Engineer: The target is the surface-adhesin protein E-like domain-containing protein from the Burkholderia cepacia complex.

Target sequence: MGVDSETYKASGDNRDFWTKQDYKKTQKTLSGKPYISIVAKWHINCANDTWSAASISYYDKLGRIVVTAPTTGTSDITPDTIAQVVERAVCK

Starting minibinder: FSERDLITVDIVITLHNFNESKREQRNQAAKIKNPELRRMALEAISGGTDEALAALRRRTLRRLNQ

Co-folded model of the target and the binder:
């Protein structure tokens, strides 16, 4: 999973950025739709130690969206998780 | 299983892979209309491991092929 530095934004306590999970081999949803990447927008609040995925989209190899997830709620960042590693990197 | 329910299961698994909270995963699983699939998803979320969510995917595919 990679953070897109060109879309990274910092404003006050807030950090907004996109990540992309690429696969070497085409994946299929449970309903059989092909995809090769998942793109997500993250929102981290450095003051509250919270994070959320504002959107999640599944892309096929032609760059078309095959599945879009709705906006999710906010979660606390827990110790010793990948989210805490990302928080440490973007909040300081 | 309906396509809407299957999409919801895929979303639950993706939220787990992105380390989204169990609360949000359960919120999505609650949208599953089929009671068996909803129960399977909630059980996997409670387990909380990569293996539990991978097993959810496999069980769902097995039931689709029945």
């Amino acid at each position: 999973m990679g953070v897109d530095s060109e879309t990274y934004k910092a404003s006050g306590d807030n950090r907004d950025f996109w990540t992309k999970q690429d696969y070497k081999k085409t994946q299929k949803t449970l309903s059989g739709k092909p995809y090769i990447s998942i793109v997500a927008k993250w929102h981290i609040n450095c003051a509250n130690d919270t994070w959320s995925a504002a959107s999640i989209s599944y892309y096929d190899k032609l760059g078309r969206i095959v599945v879009t997830a709705p906006t999710t709620g906010t979660s606390d960042i827990t110790p010793d998780t990948i989210a805490q590693v990302v928080e440490r990197a973007v909040c300081k | 299983f309906s396509e809407r329910d299957l999409i919801t299961v895929d979303i639950v698994i993706t939220l787990h892979n992105f380390n989204e909270s169990k609360r949000e995963q359960r919120n999505q699983a609650a949208k599953i209309k089929n009671p068996e699939l909803r129960r399977m998803a909630l059980e996997a979320i409670s387990g909380g491991t990569d293996e539990a969510l991978a097993a959810l995917r496999r069980r769902t595919l097995r039931r689709l092929n029945q």

Analyst: Every structure and outcome here is a prediction, and none rests on a measurement.

Engineer: What does glycine in place of Asn19 do in the binder's loop?

Analyst: It brings a large predicted gain. Asn19 only grazes target Ile82, while glycine lies lightly against target Trp51, Thr78 and Thr81. Next door, binder Phe18 gains packing on target Trp51 and a backbone hydrogen bond with target Ala83. Glycine may allow a turn that seats its neighbour better. This variant becomes the parent sequence, the best so far and the basis for comparison.

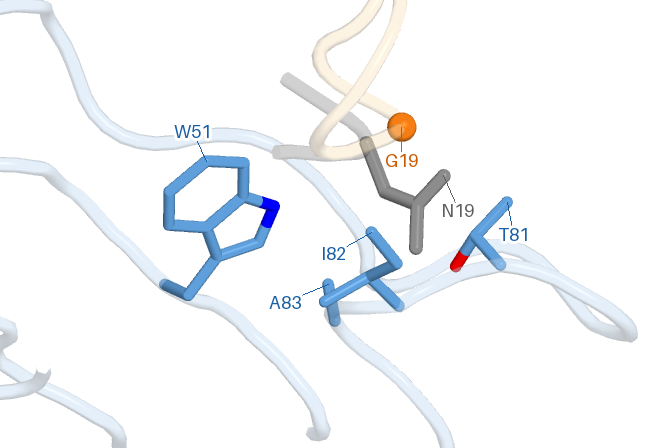
Glycine (orange) in place of binder Asn19 (gray), with target Trp51, Thr81, Ile82 and Ala83 (blue). These views use one predicted model apiece and draw its polar contacts as dashes; the text counts only contacts that most of the models share.

Engineer: And phenylalanine in place of Thr60, in the binder's fourth helix?

Analyst: That is predicted to bind much worse. Threonine rests against target Leu30, but with phenylalanine the binder cannot be placed reliably. The ring may be too bulky, and Thr60 stays.

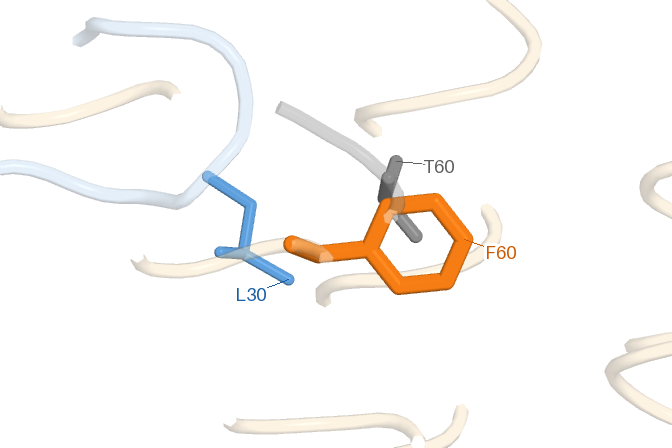
Phenylalanine in place of binder Thr60, with target Leu30.

Engineer: What about leucine in place of Gly19 in the binder's loop?

Analyst: A large predicted loss. Glycine's light contacts around target Trp51 give way to an uncertain binding arrangement. The turn probably lacks room for leucine or needs glycine's backbone freedom.

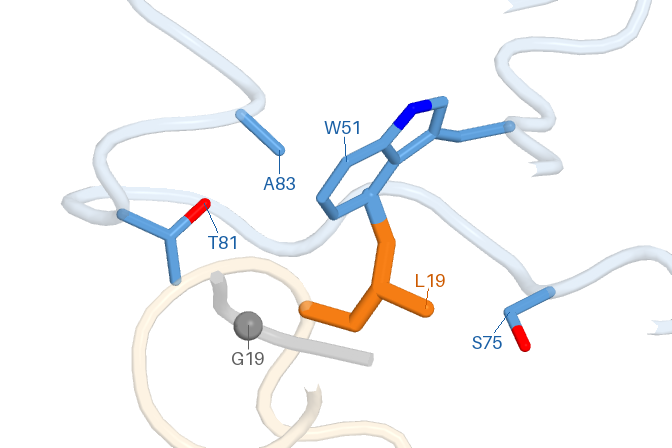
Leucine in place of binder Gly19, with target Trp51, Ser75, Thr81 and Ala83.

Engineer: The next step puts proline in place of Arg23, in the binder's second helix.

Analyst: It is predicted to be harmless, though no improvement, so Arg23 stays. Arginine's hydrogen bond to the backbone of target Thr74 disappears, as does one from binder Glu20 to target Thr72, and proline makes no lasting contact. Neither bond seems to contribute much.

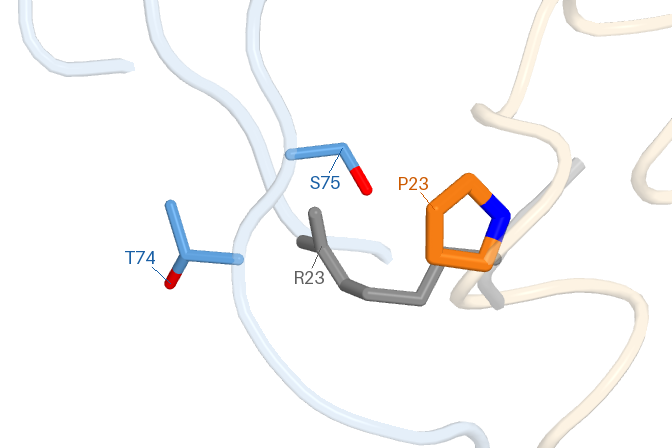
Proline in place of binder Arg23, with target Thr74 and Ser75.

Engineer: How does phenylalanine in place of Leu6 fare, in the binder's first helix?

Analyst: It is predicted to be very harmful. Leucine nestles against target Leu30 and Ser31, whereas the variant has no dependable placement on the target. A rigid aromatic ring may fit this spot poorly.

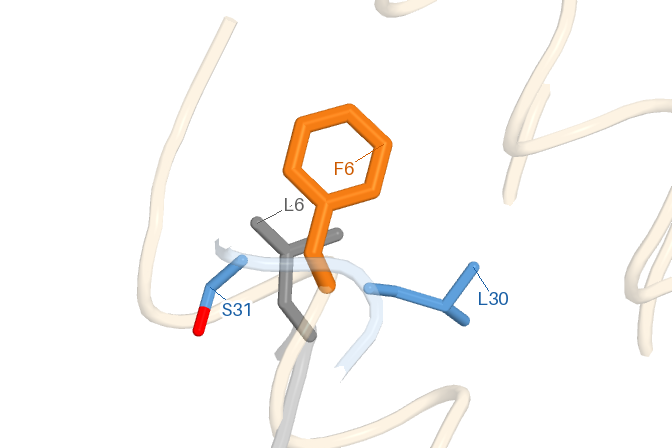
Phenylalanine in place of binder Leu6, with target Leu30 and Ser31.

Engineer: And alanine in place of Glu20, in the binder's loop?

Analyst: This is predicted to bind better and joins the parent sequence. Alanine keeps the packing on target Trp51 and gives up hydrogen bonds to target Thr72 and Ser75. Meanwhile, binder Asp10 gains packing on target Tyr58, and binder Ile11 and Thr14 on target Ile56. Removing a long, charged side chain may let the first helix settle closer.

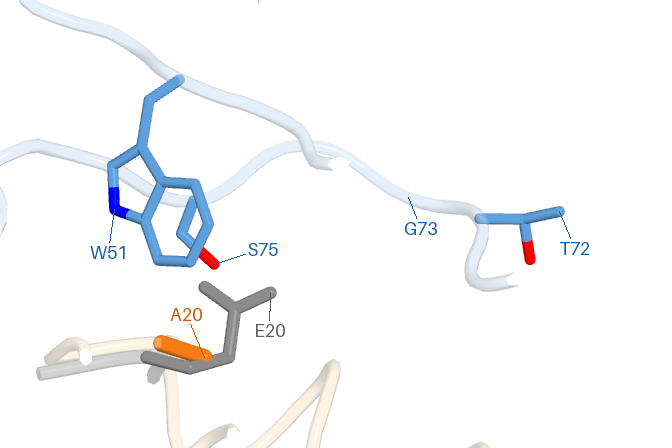
Alanine in place of binder Glu20, with target Trp51, Thr72 and Ser75.

Engineer: What comes of glutamate in place of Ile11, in the binder's first helix?

Analyst: The predicted loss is large. Isoleucine lies on target Ile56 and Ala69, while glutamate shifts to target Thr68 and Pro70, and binder Asp10 loses its hold on target Tyr58. This nonpolar patch probably offers a charge little in return for shedding water.

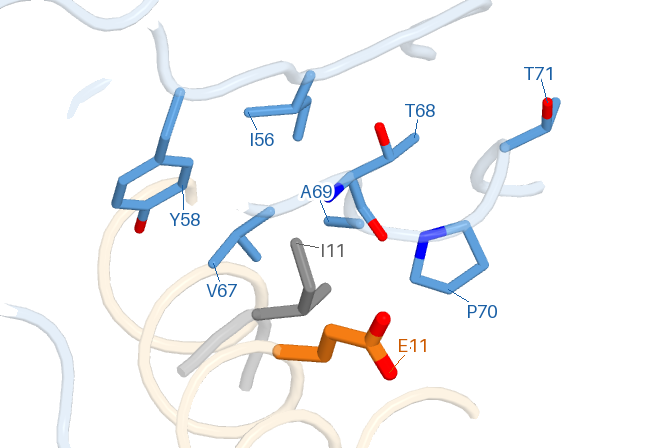
Glutamate in place of binder Ile11, with target Ile56, Tyr58, Thr68, Ala69 and Pro70.

Engineer: Suppose the binder has tryptophan in place of Leu6.

Analyst: It is predicted to bind much worse. Tryptophan still meets target Leu30 and Ser31, but the first helix loses packing on target Tyr58, Ile56 and Ile38. The large ring may nudge the helix out of position, despite new contacts elsewhere.

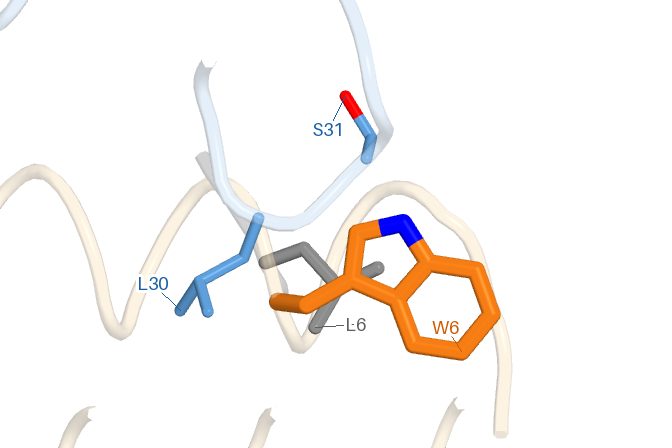
Tryptophan in place of binder Leu6, with target Leu30 and Ser31.

Engineer: What about arginine in place of Lys31, in the binder's second helix?

Analyst: Predicted binding is essentially unchanged, and Lys31 stays. Lysine only brushes target Pro70 and arginine finds no consistent partner, so this exchange of positive side chains seems peripheral.

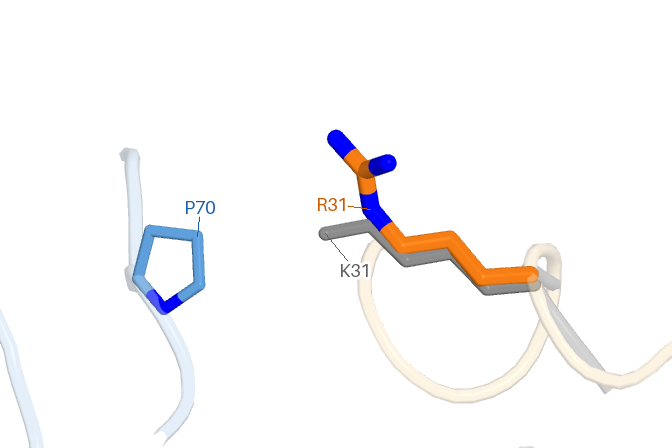
Arginine in place of binder Lys31, with target Pro70.

Engineer: And leucine in place of Ile7, in the binder's first helix?

Analyst: The substitution is predicted to be neutral and is not kept. Isoleucine sits against target Val67, whereas leucine skims target Ser31, Val66 and Val67. Binder Ile11 trades target Ile56 for Val67, and other contacts come and go, perhaps balancing out.

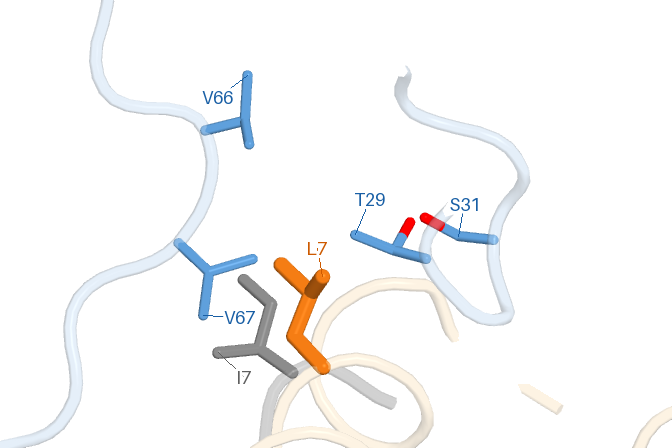
Leucine in place of binder Ile7, with target Ser31, Val66 and Val67.

Engineer: This step puts tyrosine in place of Arg23 on the binder.

Analyst: There is no appreciable predicted gain or loss, so the parent sequence stands. Like proline, tyrosine drops the hydrogen bond to target Thr74 without a stable replacement, again suggesting that the bond is dispensable.

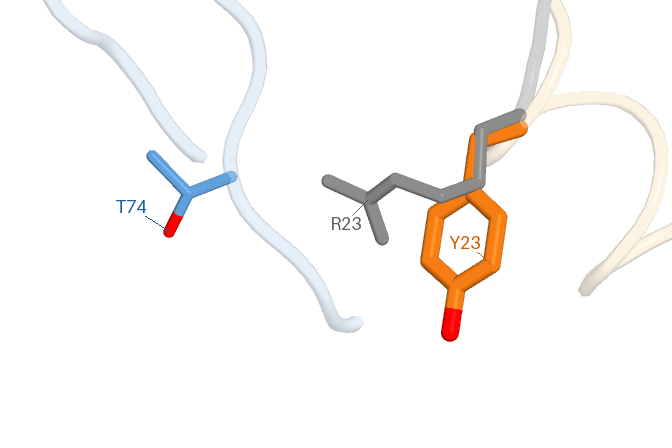
Tyrosine in place of binder Arg23, with target Thr74.

Engineer: How about methionine in place of Asp10, in the binder's first helix?

Analyst: That is predicted to be very harmful. Aspartate packs against target Thr29, Leu30 and Tyr58, hydrogen bonds to the Leu30 backbone, and bonds to Tyr58 through its own backbone. Methionine retains only the packing on Thr29 and Leu30. The short polar side chain probably anchors the helix in a way that nonpolar contact cannot.

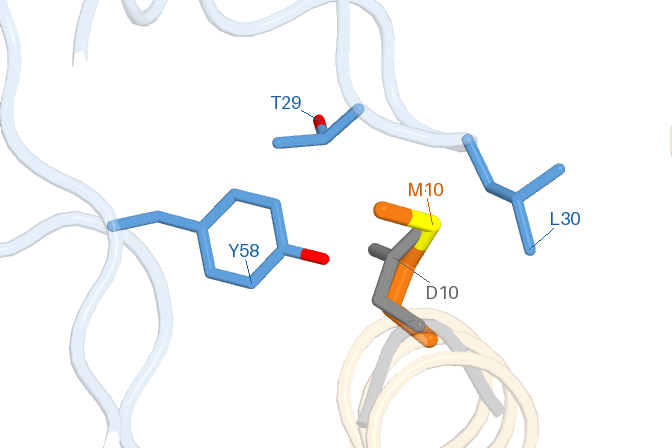
Methionine in place of binder Asp10, with target Thr29, Leu30 and Tyr58.

Engineer: What does valine in place of Leu6 do to the binder?

Analyst: It is predicted to bind worse. The shorter valine reaches target Leu30 but no longer Ser31, and contacts gained elsewhere do not compensate. Taken with the aromatic substitutions, this suggests that leucine's size and shape suit the site.

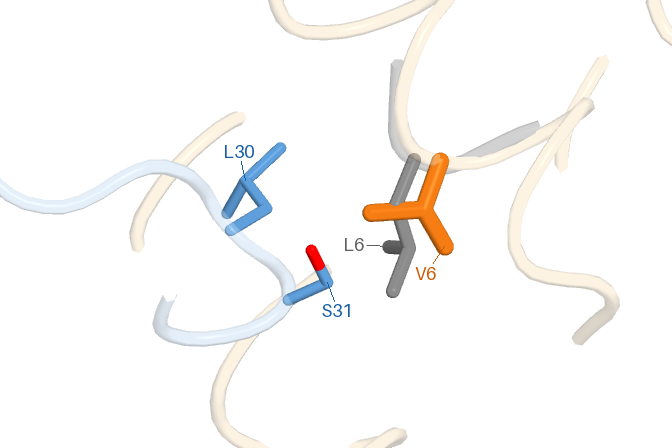
Valine in place of binder Leu6, with target Leu30 and Ser31.

Engineer: And alanine in place of Gly19, in the binder's loop?

Analyst: A large predicted loss follows. Glycine grazes target Trp51, Asp76 and Thr81 in this parent sequence. Alanine packs against Thr81, but the first helix loses contacts with target Val67, Tyr58 and Ile56. Since asparagine and leucine also trail glycine, even a methyl group may disturb this turn.

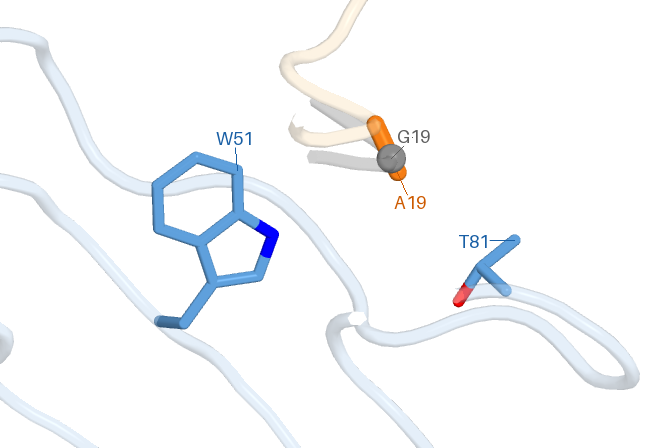
Alanine in place of binder Gly19, with target Trp51 and Thr81.

Engineer: What happens with proline in place of Arg57, in the binder's fourth helix?

Analyst: The variant is predicted to bind far worse. Arginine hydrogen bonds to the backbone of target Lys28 and leans on target Leu30. Proline hardly reaches Leu30, and packing along the first helix thins too. Lacking a backbone amide hydrogen, proline may distort its own helix.

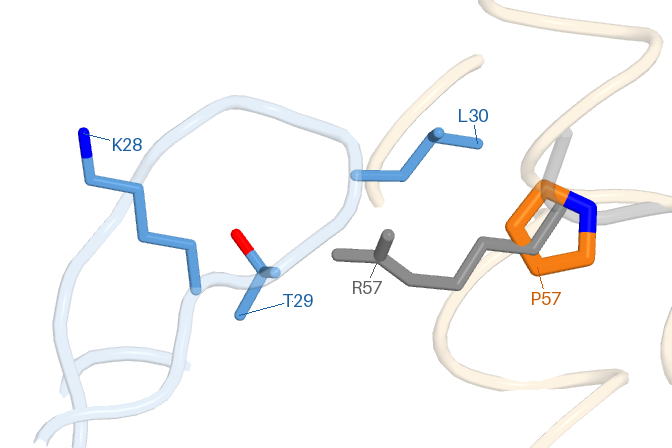
Proline in place of binder Arg57, with target Lys28, Thr29 and Leu30.

Engineer: And valine in place of Glu24, in the binder's second helix?

Analyst: It is predicted to be helpful and enters the parent sequence. Glutamate rests on target Gly73, while valine covers both Gly73 and Thr74. Binder Leu15 also gains packing on target Thr71, and binder Gln28 a hydrogen bond to the backbone of target Pro70. A compact, uncharged side chain may lie more easily against this target loop.

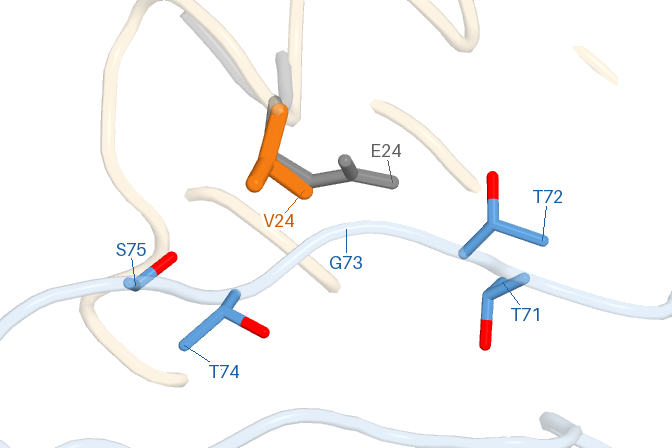
Valine in place of binder Glu24, with target Thr71, Gly73 and Thr74.

Engineer: The next step gives the binder glutamine in place of Arg57.

Analyst: That is predicted to be harmless, with no gain, so Arg57 stays. Glutamine loses the bond to target Lys28 and only skims target Leu30, while binder Arg23 picks up a bond to target Thr74. Proline gives up the same arginine contacts, so its penalty more likely comes from the backbone.

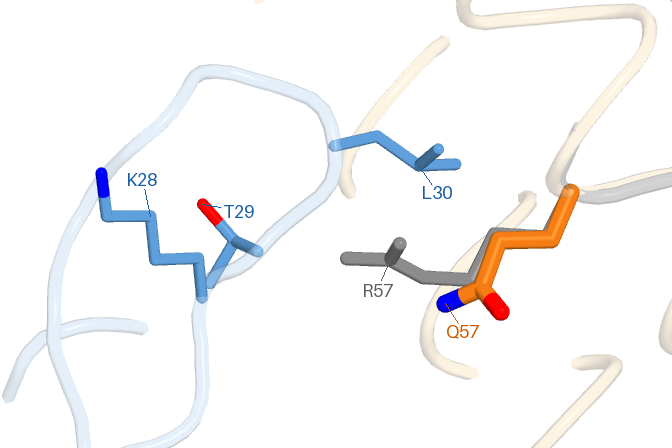
Glutamine in place of binder Arg57, with target Lys28, Thr29 and Leu30.

Engineer: What about glutamate in place of Ala20, restoring the binder's starting residue?

Analyst: It gives a large predicted loss. Glutamate keeps the contact with target Trp51 and adds hydrogen bonds to target Ser75 and the Ala53 backbone. However, binder Phe18 leaves target Trp42 and Ile82 for Ile56, and binder Asp10 loses packing on target Tyr58. The added bonds apparently cannot repay the disturbed packing.

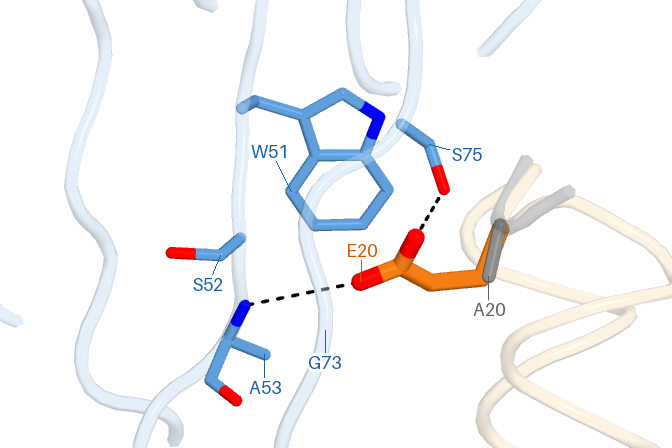
Glutamate in place of binder Ala20, with target Trp51, Ala53 and Ser75.

Engineer: Which design comes out best overall?

Analyst: The one with glycine in place of Asn19, alanine in place of Glu20 and valine in place of Glu24. It is predicted to bind far better than the start, with a confidently modelled interface.

Final sequence: FSERDLITVDIVITLHNFGASKRVQRNQAAKIKNPELRRMALEAISGGTDEALAALRRRTLRRLNQ

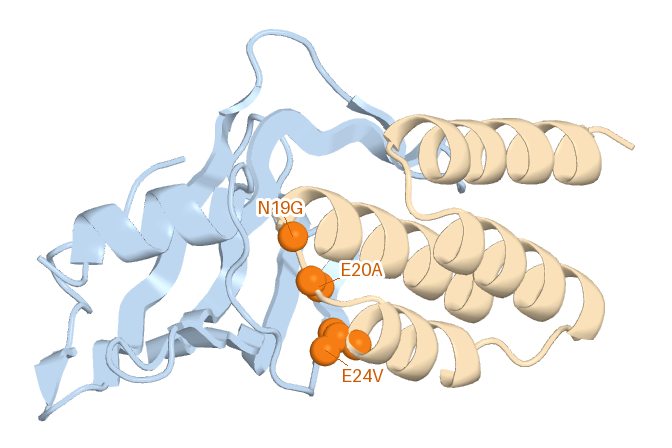
The whole final complex, with the target pale blue, the binder pale orange and the side chains that differ from the start as orange spheres.

Engineer: What does this target want from a binder?

Analyst: The predictions favor a closely seated first helix. Binder Leu6 supplies a medium aliphatic side chain for target Leu30 and Ser31, binder Asp10 supplies hydrogen bonds to target Leu30 and Tyr58, and binder Ile11 covers the target's nonpolar Ile56 and Ala69. Binder Phe18 lies against target Met1, Trp42, Trp51 and Ile82, though no substitution tests it directly. Beyond it, compact, uncharged binder residues are favored: Gly19 at the turn, Ala20 against target Trp51, and Val24 against target Gly73 and Thr74.

On the binder, the predictions argue against aromatics or valine at position 6, methionine at 10, glutamate at 11, 20 or 24, a side chain at 19, proline at 57 and phenylalanine at 60. Positions 7, 23 and 31 tolerate the substitutions tried, and 57 accepts glutamine. Around the binder's loop, close fit appears to matter more than extra hydrogen bonds.